User: The target is a bacterial protein annotated as a probable addiction module antidote.

Target sequence: MAKKLHIDDLSDFDPAKLLKDDEDIAAYLTVVLEENDPALLAAALGDIAKAKGMTDIARATGLSREALYRALKPTAKPRFDTISRVCTALGVKLVAEPIHTH

Starting nanobody, numbered sequentially like the target: QVQLVESGGGLVQPGGSLRLSCAASGFIDRRSLMYWVRQAPGKGPEWLSHMIVAIGFTKYTDSVKGRFTISRDNAKNTLYLQMNSLKPDDTAVYYCVATSLFSLSLLYWGQGTQVTVSS

Predicted complex (target, then binder):
Amino acid sequence: MAKKLHIDDLSDFDPAKLLKDDEDIAAYLTVVLEENDPALLAAALGDIAKAKGMTDIARATGLSREALYRALKPTAKPRFDTISRVCTALGVKLVAEPIHTH
Amino acid sequence: QVQLVESGGGLVQPGGSLRLSCAASGFIDRRSLMYWVRQAPGKGPEWLSHMIVAIGFTKYTDSVKGRFTISRDNAKNTLYLQMNSLKPDDTAVYYCVATSLFSLSLLYWGQGTQVTVSS
């Protein structure tokens, strides 16, 4: 007899870790960036950085883990150079498109 | 606020097919990631497939690639999993999961639907 699964048994599931490679991360961030909302971008980068390992991302960006956490909170307003360094550490580059080309 | 309800599970013979549905009530942000996850008896949860809703980006775990297809009907706000060439090893409770771009740690889970593949 199959036993029903409690939601608590699923607490180890972390969707951010299923952004497995640079392609996944780039696709996700493209959607986030199209919303033109810096707070949303900071929160998305924070979730991805936590899933990939905050220590490794901090090292790659040259920031302390604490500074990176503060910069990528949902209410944060990080500097653009911080955003750019995090994207680079995640294997993603930012490019511009004209607003009228969709 | 968001509720997810899975349906379409049941008993099927090996080699058969089923289509699971996940009806969403409430607002699903177009930026959401939606997932199919299963848990077989005595095993931990297994991610099967996901979709980034806004762009239709999809991925599959190797064990279901080529056999399962994730899709969405935007008009019905419903996520589907078409399962073909079912094997006894596919026996599990299947869950629909959604998250938003505001926080990937904020998850909405369905109640699950049982799929049993047996003679």

Advisor: Every structure and effect on binding here is computed, a judgment from a modelled interface rather than a measurement.

User: In the first round, is a gain, a loss or no change predicted from L33P/L107F in the binder?

Advisor: No change, so the starting design remains the baseline. In CDR3, F107 keeps leucine's contact with the target's P15 and also reaches F13. In CDR1, proline gives up L33's contact with the target's Y28, and the binder's R30 loses its salt bridge to E35. These effects may offset each other.

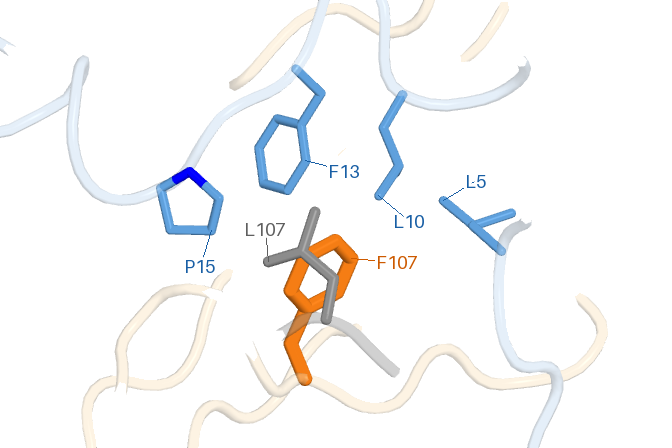
L107F beside target L5, L10, F13 and P15, with the old side chain gray, the new one orange and the target blue. Dashes in these pictures mark polar contacts in a single prediction; only those that persist from model to model count as bonds in the text.

User: Where does L101I land relative to the baseline?

Advisor: Above it in predicted binding, so it becomes the baseline. L101, in CDR3, touches the target's Y28, V32 and L40. Isoleucine leaves L40 but adds V31, E35 and a backbone hydrogen bond to Y28, while the binder's F102 also reaches E35. Branching closer to the backbone seems to fit this helical surface better.

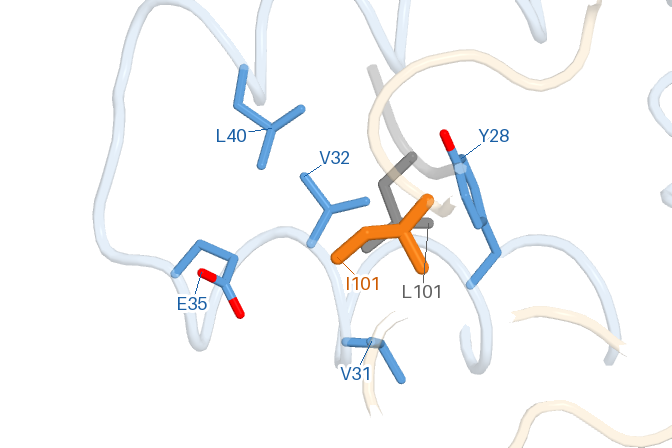
L101I with target Y28, V31, V32, E35 and L40.

User: Does L33I/A54G leave binding intact?

Advisor: Yes, predicted binding is essentially untouched, and the baseline stays. Isoleucine meets the target's Y28 as leucine does. In CDR2, glycine only grazes the target's V31, which alanine's methyl group rests against, suggesting that this small contact matters little.

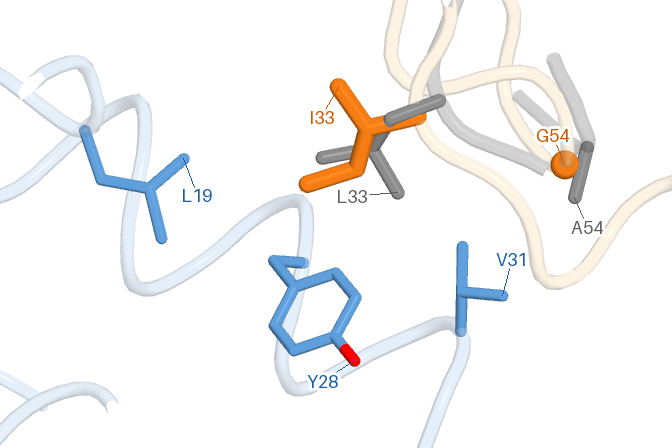
L33I/A54G with target L19, Y28 and V31.

User: With Y35M/A54I, would the complex be more or less stable?

Advisor: Less stable, by prediction. The ring of Y35, in CDR1, lies against the target's F13, P15 and L18. Methionine misses L18, and the binder's L33 loses the target's Y28. I54 touches V31 just as alanine does. A flexible chain may cover the hydrophobic patch less well than a ring, though either mutation could be responsible.

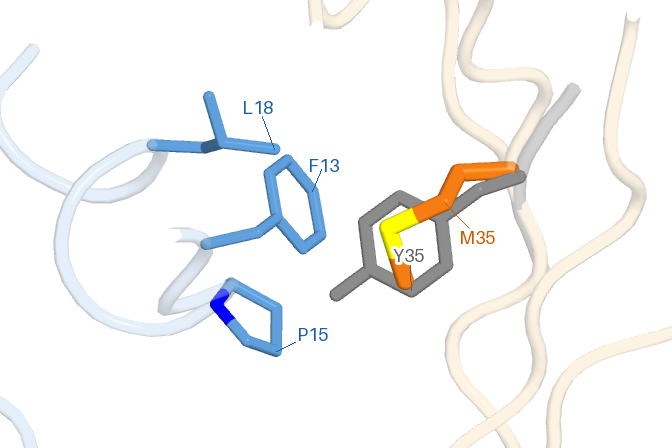
Y35M with target F13, P15 and L18.

User: Which binds more tightly, the L104Y variant or the baseline?

Advisor: The baseline is predicted to. L104, in CDR3, nestles against the target's A16 and Y28, whereas tyrosine touches P15 instead. The binder's L33 and L107 also lose their contacts with Y28 and P15, and a new hydrogen bond from framework Y95 to the target's K3 backbone does not compensate. The site probably suits a compact aliphatic side chain.

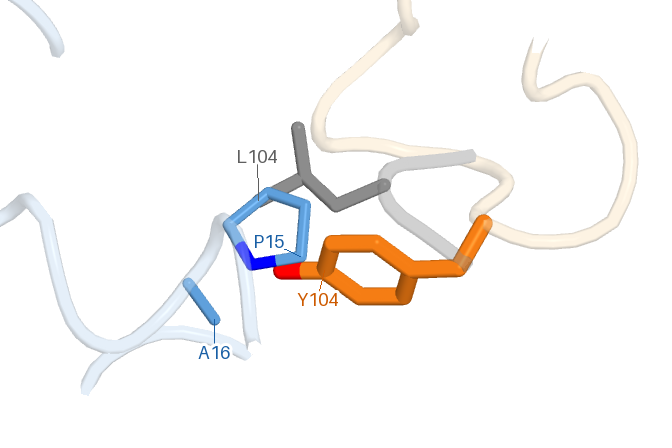
L104Y with target P15 and A16, the old binder overlaid on the new pose.

User: Does Y35F/F57V/I101M reduce binding?

Advisor: Yes, the prediction is that it does. F35 keeps the target's P15 and L18 but loses F13. In CDR2, F57 spans the target's E23, D24 and A27, while valine only brushes D24. M101 holds none of isoleucine's contacts steadily. The interface thins at each site, so the blame cannot be assigned to one.

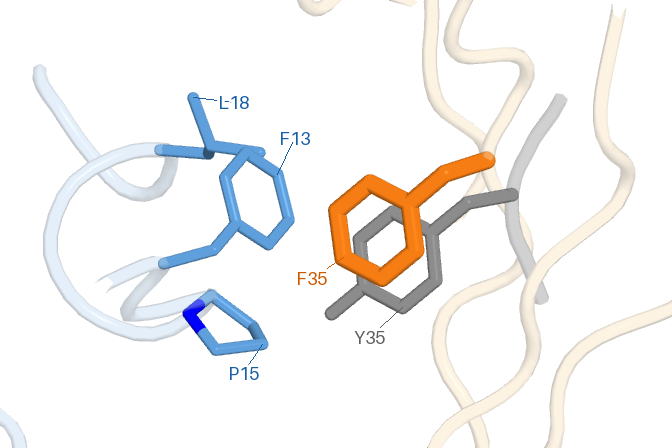
Y35F with target F13, P15 and L18.

User: Gain, loss or no change from A54L/I55M/L107D?

Advisor: A large predicted loss, with no reliable placement of the binder. In the baseline, A54 touches the target's V31, I55 in CDR2 touches A27 and V31, and L107 touches F13 and P15. Putting charged aspartate against that last nonpolar pair is plausibly costly, but the longer CDR2 side chains could contribute too.

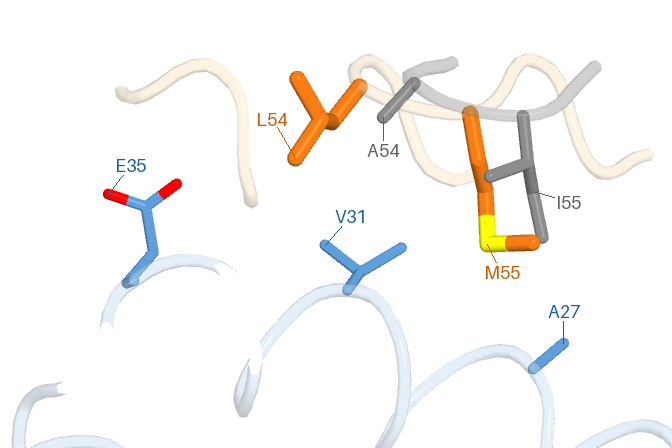
A54L/I55M with target A27, V31 and E35.

User: Where does I55Y/K59Y land against the baseline?

Advisor: Far below it in predicted binding, and the pose is uncertain. K59, in CDR2, forms salt bridges with the target's D21 and D24, which neutral tyrosine cannot replace. A ring at binder position 55 may also crowd the target's A27 and V31. Both explanations are inferences from the baseline.

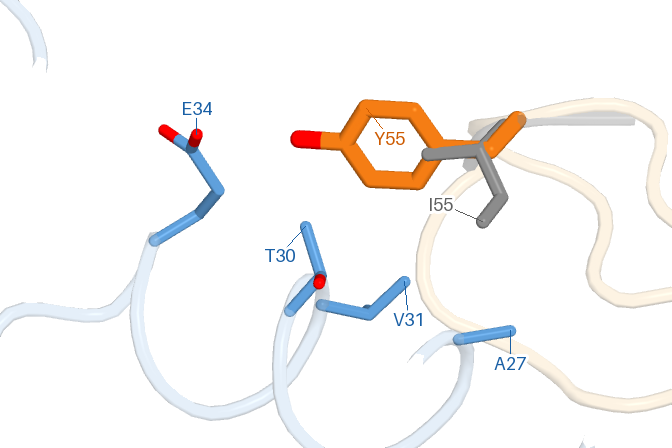
I55Y with target A27, T30, V31 and E34, the variant overlaid on the earlier pose.

User: Does Y35F/F102M/L104Y leave binding intact?

Advisor: No, it is predicted to impair binding, and no dependable pose emerges. The mutations alter Y35 over the target's F13, P15 and L18, F102 against E35 and L40, and L104 against A16 and Y28. L104Y is unfavorable alone, which makes it a suspect without clearing the others.

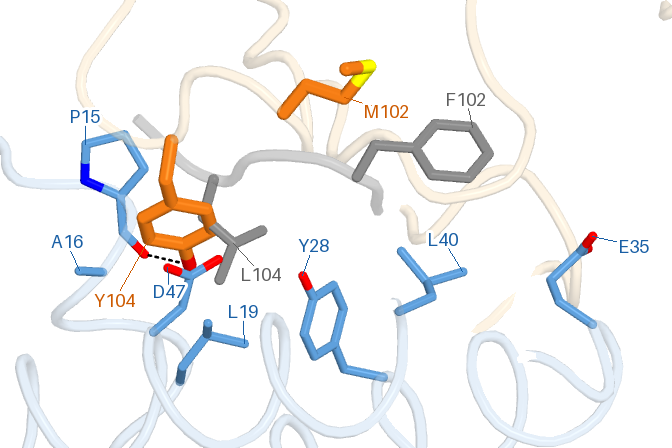
F102M/L104Y with target P15, A16, L19, Y28, E35, L40 and D47.

User: Would I55V make the complex more or less stable?

Advisor: About equally stable in the prediction, so the baseline holds. The shorter valine keeps the target's V31 but lets go of A27. Elsewhere, the binder's H50, L106 and W109 pick up contacts with the target's D24, K4 and K3, to no net benefit. Isoleucine's extra carbon appears dispensable.

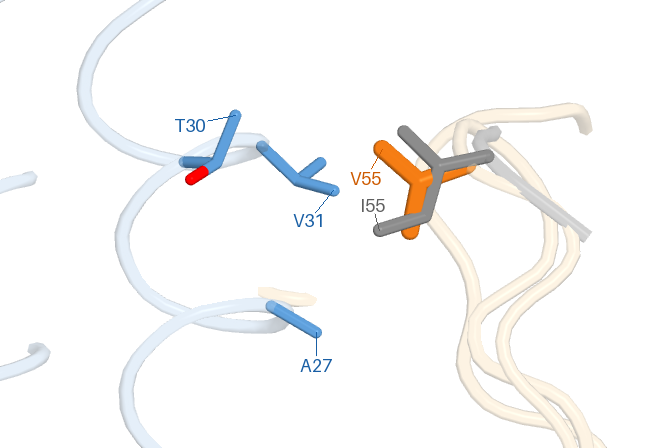
I55V with target A27, T30 and V31.

User: Compare F57H/I101M with the baseline: which binds more tightly?

Advisor: The baseline, as modelled. H57 preserves phenylalanine's contacts with the target's E23, D24 and A27 and adds a hydrogen bond to D24. M101 retains Y28, including the backbone hydrogen bond, and V31, but loses V32 and E35. That points toward methionine as the problem, although it is not tested alone.

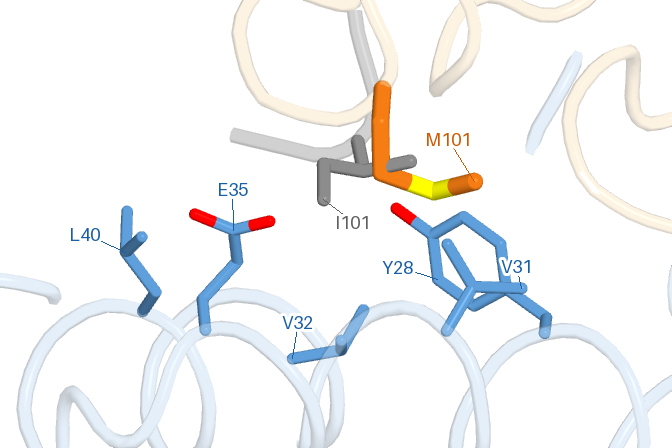
I101M with target Y28, V31, V32, E35 and L40.

User: Does Y35R/I55P reduce binding?

Advisor: Yes, predicted binding falls, and the binder's position cannot be trusted. Arginine brings a charge where tyrosine covers the target's nonpolar F13, P15 and L18. Proline may distort the loop that holds I55 against the target's A27 and V31. Either could explain the result.

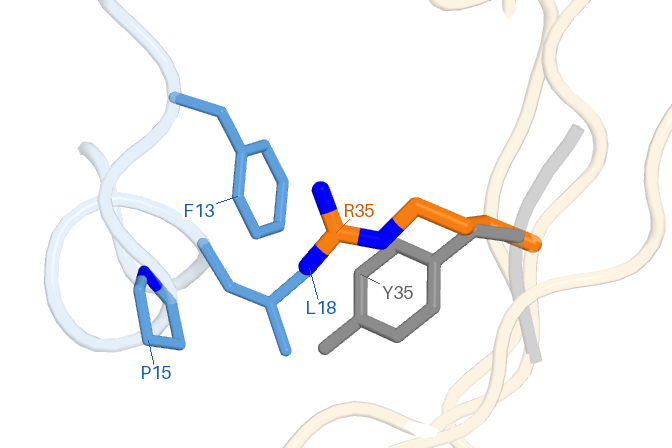
Y35R with target F13, P15 and L18.

User: Gain, loss or no change from F102Y?

Advisor: No predicted change, and it is not kept. The ring stays against the target's L40, and a hydrogen bond to E35 replaces packing there. Meanwhile the binder's Y35 loses the target's F13, and I101 loses V32. A hydroxyl suits the acidic neighbor, but those losses may cancel its benefit.

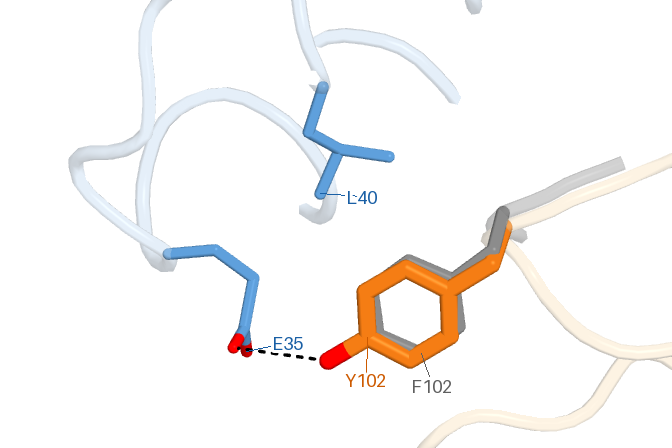
F102Y with target E35 and L40.

User: Where does L33I/L106I land relative to the baseline?

Advisor: Above it in predicted binding, and both mutations carry forward. I33 keeps the contact with the target's Y28. In CDR3, L106 has no lasting contact, whereas I106 reaches the target's K4. The pose shifts: the binder's Q3 and L4 meet the target's M1 and A2, and S105 forms a backbone hydrogen bond with its I7. Engaging this N-terminal stretch may explain the gain. L33I brings no benefit alongside A54G, which hints at L106I, but neither is isolated.

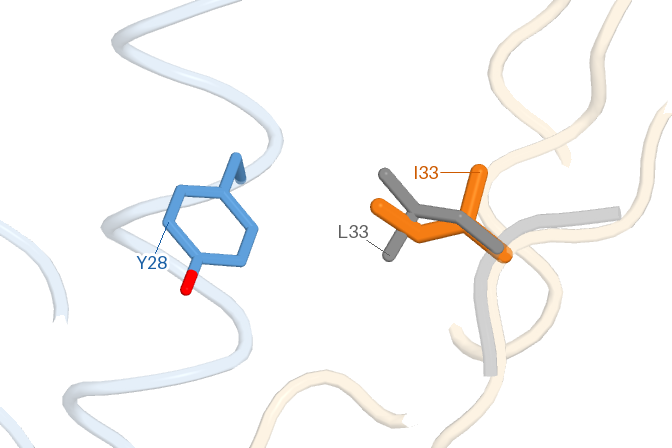
L33I with target Y28.

User: Does I55V/F57S leave binding intact?

Advisor: No, modelled binding weakens. V55 only skims the target's A27 and loses V31. Serine barely reaches D24, where phenylalanine covers E23, D24 and A27. The binder's I52 and I101 also lose the target's Y28. Since I55V alone is tolerated on the earlier baseline, removing the ring is the likelier cause.

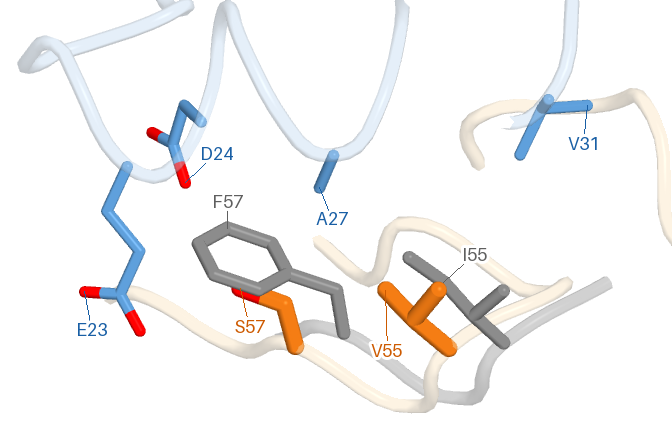
I55V/F57S with target E23, D24, A27 and V31.

User: With I55V/F102Y, would the complex be more or less stable?

Advisor: It is expected to be about equally stable, leaving the baseline in place. Valine again keeps the target's V31 without A27, and tyrosine hydrogen bonds to E35 while staying against L40. Each is neutral alone on the earlier baseline, and pairing them adds nothing evident.

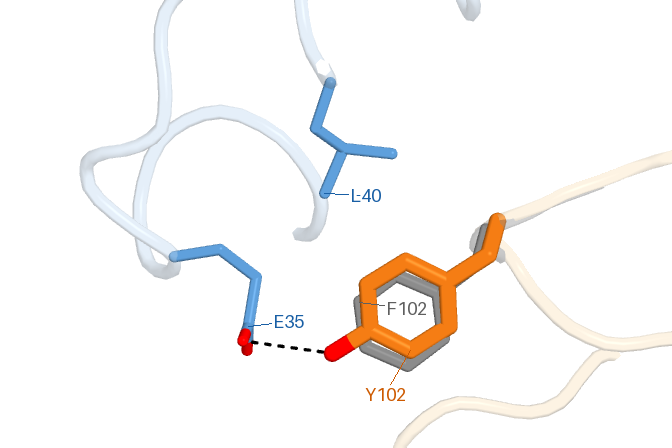
F102Y with target E35 and L40.

User: Which binds more tightly, R30T/F102Y or the baseline?

Advisor: Neither; their predictions look equivalent, so the baseline stands. R30, in CDR1, has no persistent target contact in this pose, nor does threonine, so its charge seems expendable. Y102 adds its hydrogen bond to the target's E35 while still touching E35 and L40, but the binder's Q3 and S105 lose packing against M1 and I7.

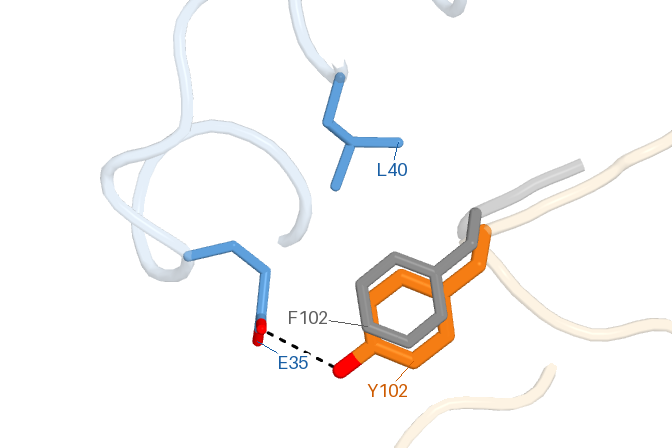
F102Y beside target E35 and L40.

User: Does D29F/F57H/F102Y reduce binding?

Advisor: No, it is predicted to increase it, and this becomes the baseline. H57 and Y102 preserve the old rings' contacts while adding hydrogen bonds to the target's D24 and E35, respectively. Polar rings plausibly suit these acidic sites. Position 29, in CDR1, has no stable contact before or after, though losing aspartate could ease repulsion from the acidic surface. F102Y alone is neutral, and the other mutations are never isolated, so the credit stays with the combination.

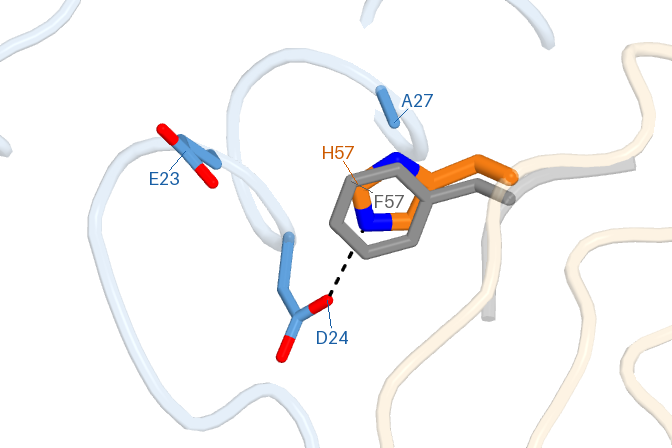
F57H with target E23, D24 and A27.

User: Gain, loss or no change from I55V/S100T/S103D?

Advisor: No change is predicted, so none is kept. Valine retains the target's V31, and CDR3 position 100 stays out of steady contact. S103 only grazes the target's D47, and aspartate puts a like charge beside it, while the binder's L104 loses its backbone hydrogen bond to D47. The contacts do not explain why this costs nothing apparent.

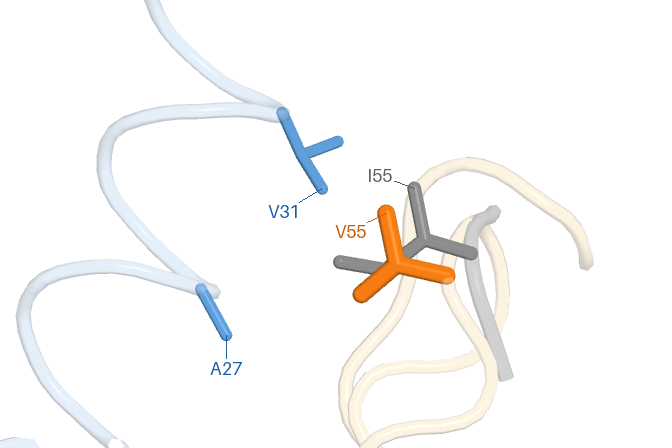
I55V with target A27 and V31.

User: Which design is best overall, and what does this target want?

Advisor: The best carries D29F/L33I/F57H/L101I/F102Y/L106I. It is predicted to bind far better than the start, with moderate confidence in the modelled interface.

Its sequence: QVQLVESGGGLVQPGGSLRLSCAASGFIFRRSIMYWVRQAPGKGPEWLSHMIVAIGHTKYTDSVKGRFTISRDNAKNTLYLQMNSLKPDDTAVYYCVATSIYSLSILYWGQGTQVTVSS

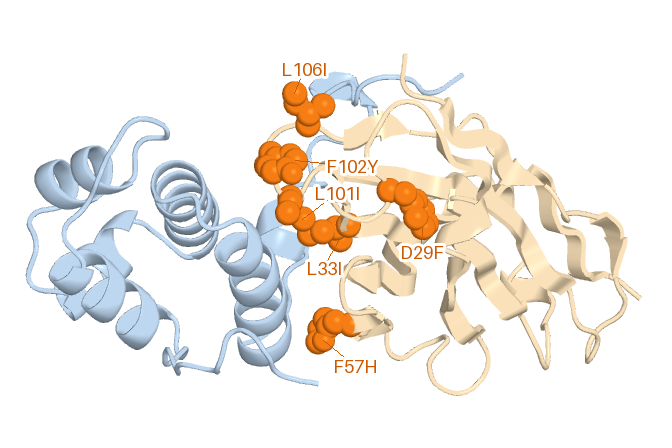
The final complex, target pale blue and binder pale orange, with side chains that differ from the start as orange spheres.

The predictions favor branched aliphatic side chains against the target's helix around Y28 and V31: isoleucine at binder position 101, leucine at 104, leucine or isoleucine at 33, and isoleucine or valine at 55. The target's F13, P15 and L18 are best covered by nonpolar surface from Y35, L107 and framework W47, while I106 and backbone hydrogen bonds engage its N-terminal stretch.

At the acidic sites, the predictions favor keeping K59 near the target's D21 and R31 near E35, with a ring at binder position 57 and another at 102. Histidine and tyrosine there add hydrogen bonds to D24 and E35.

The clearest thing to avoid is tyrosine at 104. On evidence from combined mutations only, the predictions also disfavor methionine at 101, small residues at 57, replacing Y35 or K59, tyrosine, methionine or proline at 55, and a negative charge at 107.